# Mutating a minibinder at its interface with PemK

The target is the growth inhibitor PemK from Pseudomonadota, the toxin of a bacterial toxin–antitoxin pair. The site combines a helix, several strands and adjoining loops. All structures and binding effects described here come from computation, not from measurement.

Target sequence: MALPTPAPGLVISYAYLWRDQAGAGAEEGRKDRPCAIVLTTRDDEGDTVVYVAPITHSRPEGDHTAVALPPGVKRRLGLDAAASWIITRELNRFVWPGYDLRPVSRDKPDVFAWGFLPVELLEAVKRAVAAHQRAKRLRAVDRG

Starting binder sequence: RRRIRVRRRLRLSPRGRVIIIFDVELLDDGIATYYRVVSEFDAKRVSEADIELQYFAALQRLR

Computed backbone of the complex, before any changes:
Amino acid sequence: MALPTPAPGLVISYAYLWRDQAGAGAEEGRKDRPCAIVLTTRDDEGDTVVYVAPITHSRPEGDHTAVALPPGVKRRLGLDAAASWIITRELNRFVWPGYDLRPVSRDKPDVFAWGFLPVELLEAVKRAVAAHQRAKRLRAVDRG
Amino acid sequence: RRRIRVRRRLRLSPRGRVIIIFDVELLDDGIATYYRVVSEFDAKRVSEADIELQYFAALQRLR
Repeated sequence: MALPTPAPGLVISYAYLWRDQAGAGAEEGRKDRPCAIVLTTRDDEGDTVVYVAPITHSRPEGDHTAVALPPGVKRRLGLDAAASWIITRELNRFVWPGYDLRPVSRDKPDVFAWGFLPVELLEAVKRAVAAHQRAKRLRAVDRG
Repeated sequence: RRRIRVRRRLRLSPRGRVIIIFDVELLDDGIATYYRVVSEFDAKRVSEADIELQYFAALQRLR
């Protein structure tokens, strides 16, 4: 079993914890979901720290910054056919690989990622996340 | 009572890489903590969004 090398654009299966749920005291995500790595950095221990944005089937009302996943991208990655959005106003942060990384399916216990977003889509996601940061509204939930 | 200072520096490495250095000083309740965040990008592909996100990451290390 080999874990993927984390890099921006990689879509992983992750037990994402929503900011509102964390603020209410939840310590674990309610379900596994696809998440896109937006940023990696190094901590003082030399470990890789990863920031992920969640992918959801729920169109976020009032959030015009969410980035739709084109159906062709979803097919190439092997995701389901349902309409999906990358949410860009919040992230989860963790030391790779972390306790919340999940296999993409029960049938593939050693596969943790679907693949990479196209470069143009990743750039759109990064721009939206950066805009939230510039507006001082971006938050990250620390998962360890 | 809690104050944060961040200094950003950019350097060009010999192989056409951009190195972004954030020197972070946290003053909390009279106690100063210092650390450095270093990130490296391909100069042809680094964007303002990448720089902004690295700045965000530097701030997160204070939590």

The 63-residue binder initially meets PemK through its helix. Binder L53 rests against target L39, K126, V129 and A130, while binder F56 lies among target Y51, Q133, L138, R139 and A140. Binder D50 and R61 form salt bridges with target K126 and D44, respectively. Each round mutates the working design, meaning the best so far, and is compared with it.

## Round 1: F56→L

Where F56→L is made, the binder's predicted affinity falls. The variant has no reliable pose, so the contacts of leucine are unknown. The original ring spans target Y51, Q133 and L138 through A140, and a smaller, non-aromatic side chain probably covers that surface less well.

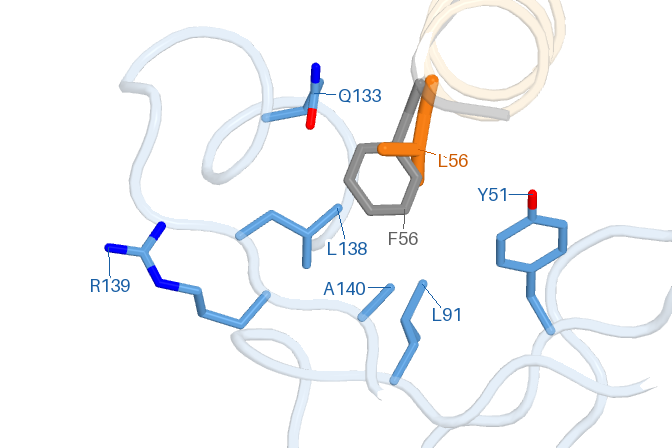
F56→L near target Y51, Q133 and L138, with the old side chain gray, the new one orange and target residues blue. Each close-up shows one of several predicted models, with close polar atoms joined by dashes; some don't hold up in repeat predictions, and the text doesn't count them.

## Round 2: L53→W + F56→L + A57→I

The L53→W + F56→L + A57→I variant may well bind far less tightly than the working design, according to the prediction. No dependable pose emerges. All three positions lie on the binding face of the helix, with binder A57 against target Y51. Enlarging two side chains while shrinking another could spoil the fit, but their shares cannot be separated here.

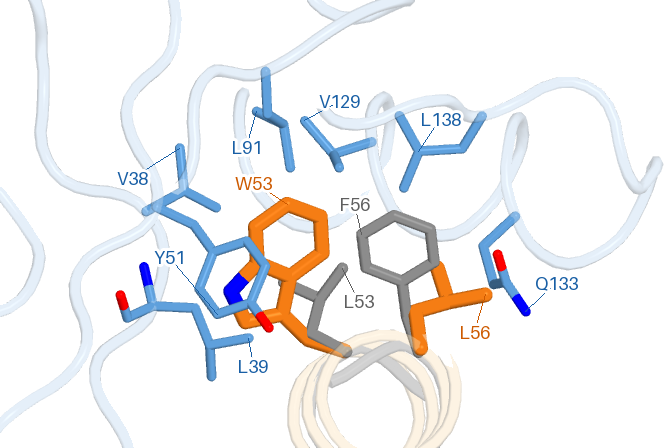
F56→L and L53→W laid onto the earlier pose, near target L39, Y51 and V129.

## Round 3: V24→A + I31→R + R61→A

V24→A + I31→R + R61→A yields a binder predicted to be about equivalent to the working design, which is kept. Strand positions 24 and 31 have no lasting target contact before or after. Alanine at 61 gives up arginine's interactions with target R42, D43 and D44 and only grazes target R93. Binder V37 newly packs against target T41, which may offset the loss.

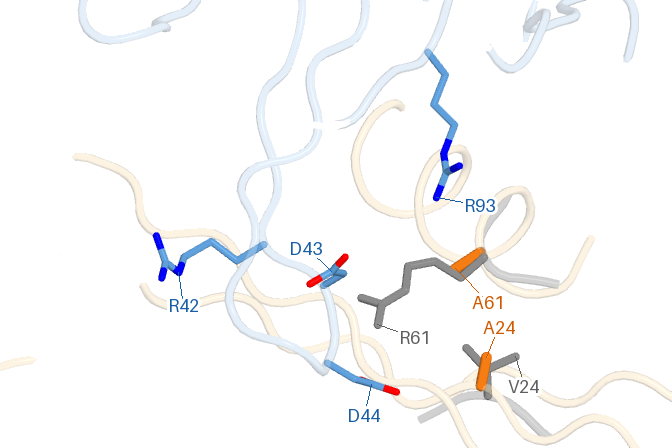
R61→A and V24→A, with target R42, D43, D44 and R93.

## Round 4: L53→W

For L53→W alone, the predicted binding is greatly weakened, and the complex cannot be modelled with confidence. Leucine fits among target L39, V129, A130 and the side chain of K126. The much larger indole ring probably finds no room in this mostly nonpolar patch. This mutation could by itself account for the result of round 2.

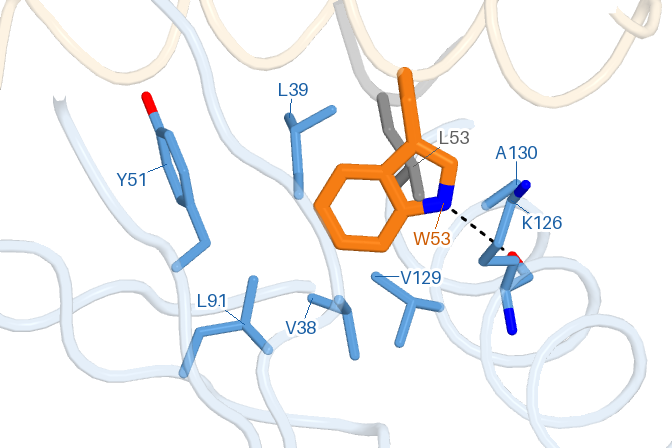
L53→W near target L39, K126, V129 and A130.

## Round 5: V38→T

Predicted binding strength for V38→T is far higher than for the working design. The valine, in the binder's third strand, has no persistent target contact, whereas threonine forms a backbone-to-backbone hydrogen bond with target R42. Its neighbours also engage: binder R36 gains a backbone hydrogen bond to target D44, binder V37 packs against target T41, and binder S39 bonds to the backbone of target T40.

Binder Q54 loses its hold on target L39 and T40, and binder Q60 its packing on target Y51. The gain most likely comes from pairing the binder's strand with the target's. Threonine keeps valine's strand-favoring branched shape while adding a hydroxyl suited to a polar edge. V38→T is carried forward.

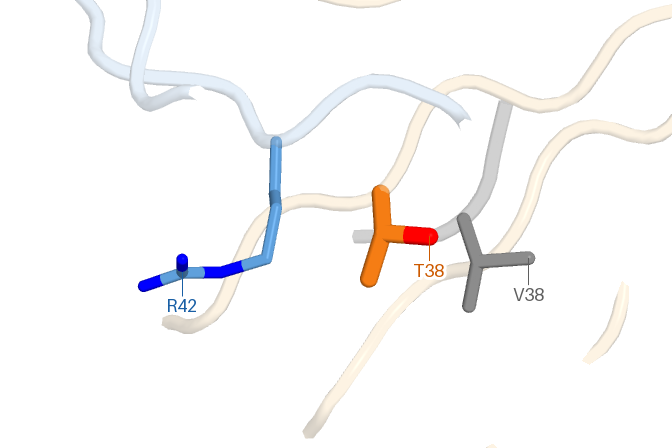
V38→T beside target R42.

## Round 6: R45→Y + Y55→L + F56→Y

In a word, the prediction for R45→Y + Y55→L + F56→Y is worse. Tyrosine at 56 still packs against target Y51, Q133 and L138, but no longer R139 and A140. Leucine at 55 loses a faint contact with target Q133, and loop position 45 remains peripheral. Binder D50 comes close to the like-charged target E123, and the strand contacts of binder residues 36 to 38 disappear. The binder seems to shift, though no single mutation can be blamed.

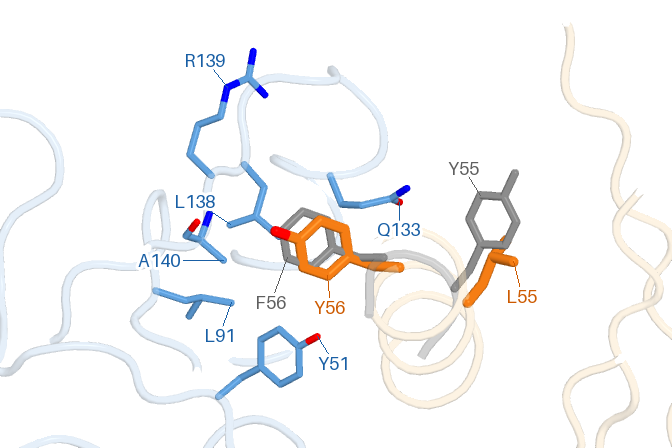
F56→Y and Y55→L near target Y51, Q133, L138 and R139.

## Round 7: R61→A

Where R61→A is made, computed affinity drops steeply. The arginine only brushes target D43 and D44 in the working design, and alanine makes no lasting contact. Binder F41 also leaves target L39, and binder E52 loses its salt bridge with target R134. Positive charge near the acidic loop may help, but such light contacts do not explain so large a loss. The same mutation is tolerated within the round 3 combination, so its cost appears to depend on context.

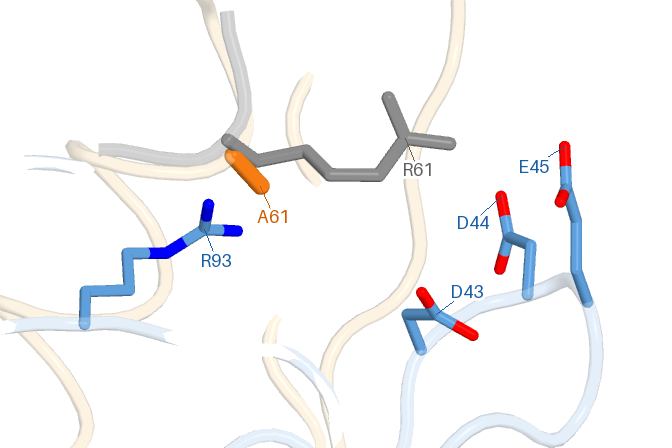
R61→A near target D43, D44, E45 and R93.

## Round 8: S47→P + Y55→W + R61→V

The S47→P + Y55→W + R61→V variant is expected to bind much less tightly than the working design. Its pose is too uncertain to read. The original residues only skim the target: binder S47 at E123, Y55 at Q133, and R61 at D43 and D44. Proline constrains the loop before the helix, tryptophan adds bulk and valine removes a charge, and any of these could contribute.

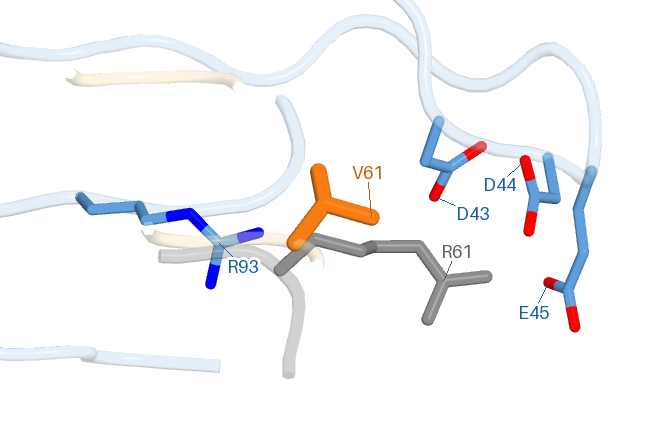
R61→V near target D43, D44, E45 and R93.

## Round 9: L53→S

L53→S yields a far looser binder in the prediction, without a trustworthy pose. Leucine packs against target K126 and V129 in the working design, and a small, polar serine probably leaves that surface uncovered. Together with round 4, this suggests that position 53 needs a nonpolar side chain of moderate size.

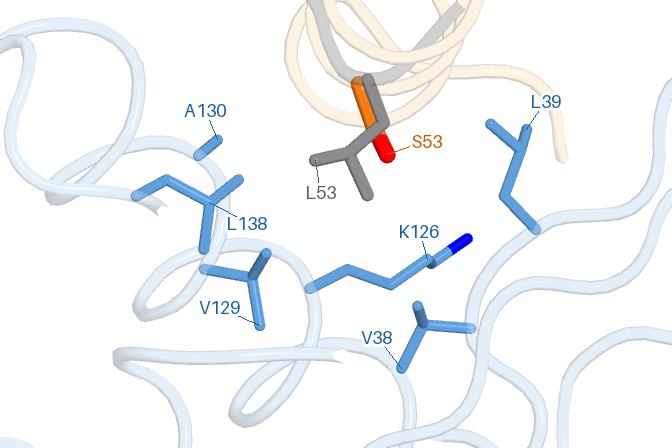
L53→S laid onto the earlier pose, near target L39, K126 and V129.

## Round 10: Q54→V

For Q54→V, the computed binding is improved. Both glutamine and valine make only marginal contact with target L39. Binder S39 gains packing against target T41, while the contacts of binder F41 with target L39 and binder E52 with target R134 are lost. A compact nonpolar residue may sit more comfortably near the target's leucine, but the contacts offer no clear explanation. Q54→V joins the working design.

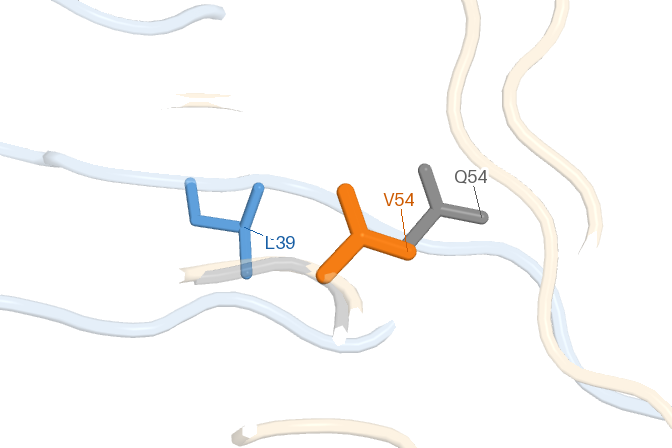
Q54→V beside target L39.

## Round 11: A57→D

Predicted binding strength for A57→D is about level with the working design. Alanine simply packs against target Y51. Aspartate packs against and hydrogen-bonds to target T41 and Y51, and forms a salt bridge with target R93. Other polar contacts appear, but binder L53 loses target K126 and binder F56 loses target R139. That lost packing and the cost of shielding a charge from water may cancel the gains. The mutation is not kept.

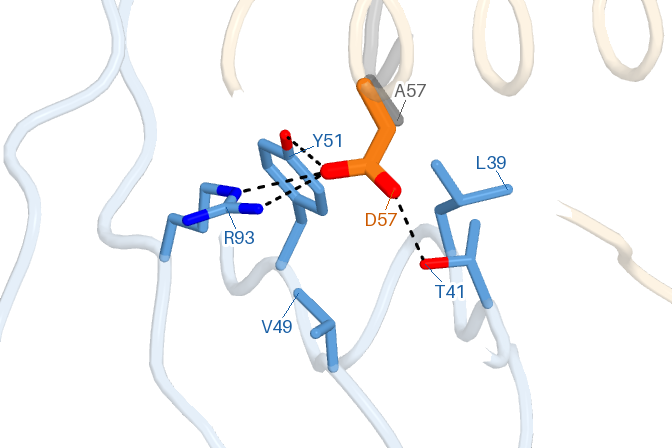
A57→D near target T41, Y51 and R93.

## Round 12: F41→H + A49→K + F56→L

Summed up briefly, F41→H + A49→K + F56→L is predicted to be much worse. Leucine at 56 retains only target Q133 from the ring's broad footprint, consistent with round 1. Lysine at 49 extends alanine's contact with target K126 to R127 and A130, but brings positive charge close to target R134. Position 41 trades a faint contact with target L39 for one with target P8. Lost packing and charge repulsion are both plausible causes.

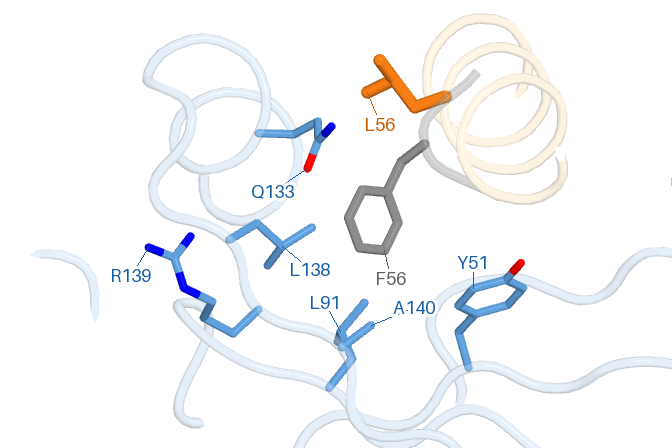
F56→L near target Y51, Q133, L138 and A140.

## Round 13: V37→Q

Where V37→Q is made, modelled affinity declines. Glutamine preserves valine's packing against target T41 and adds hydrogen bonds to that residue and to the backbone of target R42. However, binder R36 loses its backbone hydrogen bond to target D44. The branched valine may hold the strand in a better pairing geometry, which the added bonds do not make up for.

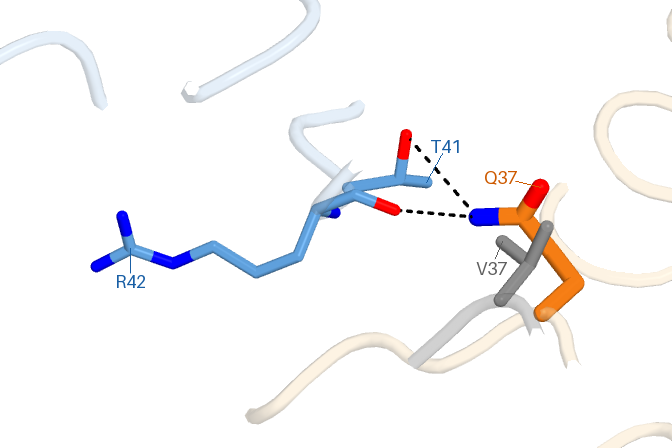
V37→Q beside target T41 and R42.

## Round 14: S13→R + R15→D + R45→K

The S13→R + R15→D + R45→K variant is expected to bind about as tightly as the working design. Positions 13 and 15 make no regular contact with PemK in either form. Lysine at 45 loses arginine's packing against target V119, while the salt bridge between binder E52 and target R134 returns. These changes seem peripheral, and none is kept.

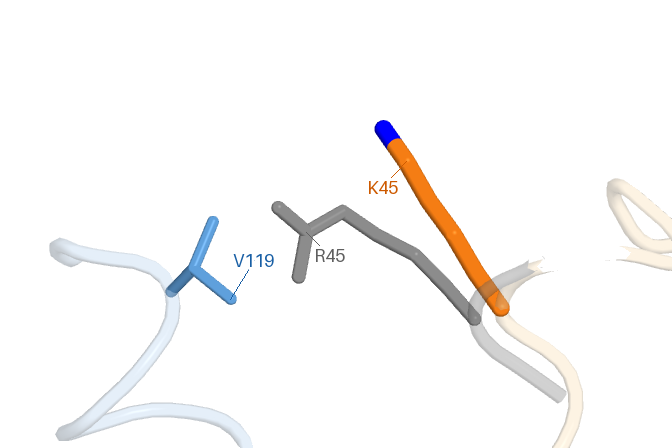
R45→K near target V119.

## Round 15: E48→R

E48→R yields a binder computed to be roughly equivalent to the working design, which stays as it is. Neither side chain at this helix position engages the target, which probably explains why the charge reversal is tolerated. Binder E52 again pairs with target R134, with no evident benefit.

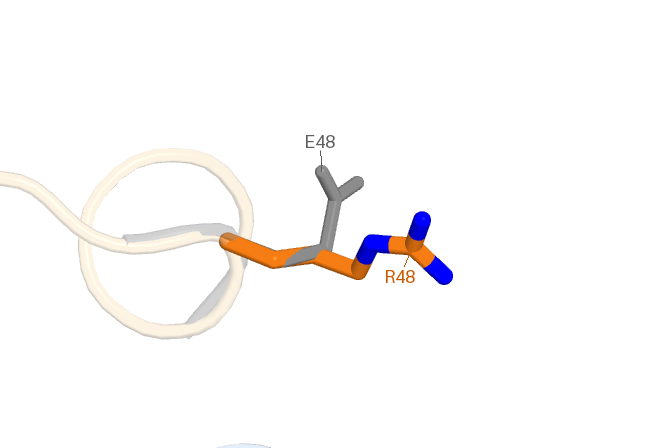
E48→R, with no target residue close enough to be drawn.

## Round 16: R36→T + L59→P + R61→K

For R36→T + L59→P + R61→K, the predicted binding is severely weakened. Threonine keeps the backbone hydrogen bond to target D44 and adds a further hydrogen bond to it. Lysine at 61 only grazes target E45, whereas arginine sits near the like-charged target R93. Proline at 59 loses a slight contact with target Q133 and, lacking an amide hydrogen, may distort the binding helix. That is a plausible cause, though it is not tested alone.

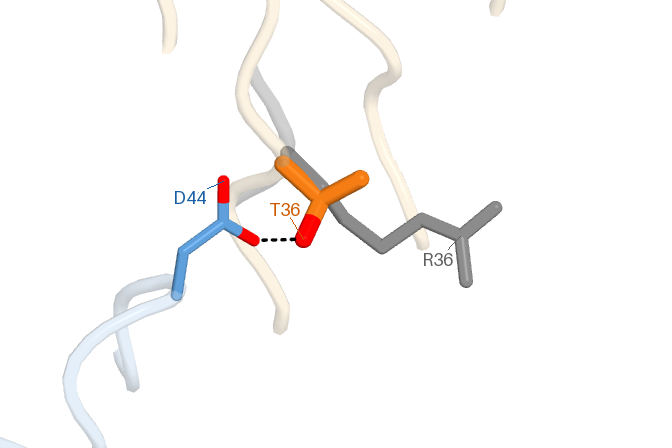
R36→T beside target D44.

## Round 17: Y35→L + R36→Y + L62→V

Predicted binding strength for Y35→L + R36→Y + L62→V is higher than for the working design. Leucine at 35 packs against target D44, which tyrosine only brushes. Tyrosine at 36 keeps the backbone hydrogen bond to target D44, adds a backbone-to-backbone bond with it, and packs against target D43 and D44. Position 62 stays out of contact.

Binder T38 also gains a hydrogen bond to the backbone of target R42, and binder R61 a salt bridge with target E45. Fuller strand pairing is the likely benefit, although credit belongs to the set. All three mutations are kept.

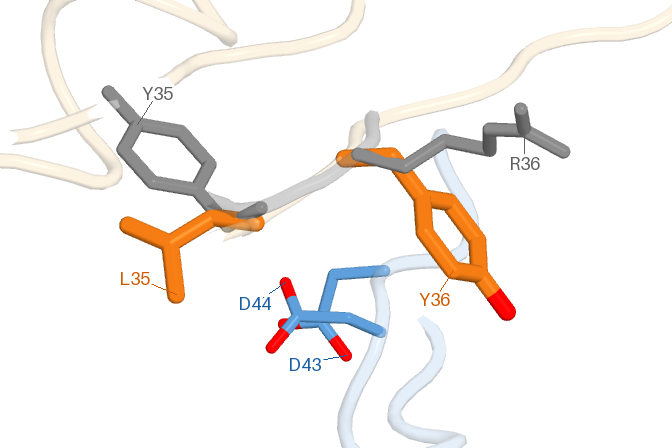
R36→Y and Y35→L beside target D43 and D44.

## The final design

The best design overall carries Y35→L + R36→Y + V38→T + Q54→V + L62→V. It is predicted to bind far better than the starting binder, and its interface is modelled with confidence.

Final binder sequence: RRRIRVRRRLRLSPRGRVIIIFDVELLDDGIATYLYVTSEFDAKRVSEADIELVYFAALQRVR

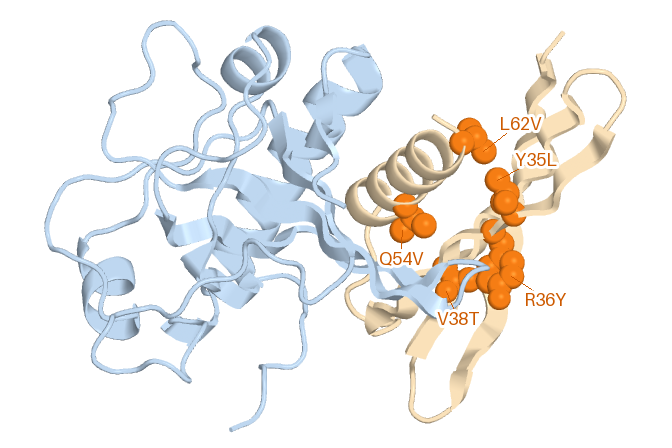
The final complex, with the target pale blue, the binder pale orange and the side chains that differ from the start as orange spheres.

## What the predictions favor against PemK

The predictions favor a binder that combines helix packing with strand pairing. On the helix, they favor leucine at 53 against target L39, K126 and V129, and phenylalanine at 56 across target Y51, Q133 and L138 through A140. Valine is preferred to glutamine at 54, and alanine suffices at 57. Binder D50 pairs with target K126, and arginine at 61 suits the acidic run of target D43, D44 and E45.

Along the strand, binder residues 35 to 39 follow target T40 through D44. Threonine at 38 brings the largest predicted gain, valine suits 37, and leucine at 35 with tyrosine at 36 appears in the best combination.

The changes to avoid are a much larger or a small polar residue at 53, loss of the ring at 56, and removal of arginine at 61 once the strand is paired. Proline in the helix and positive charge at 49 are suspect, though both occur only in combinations. Extra side-chain hydrogen bonds bring no predicted gain when they come at the expense of backbone pairing or helix packing.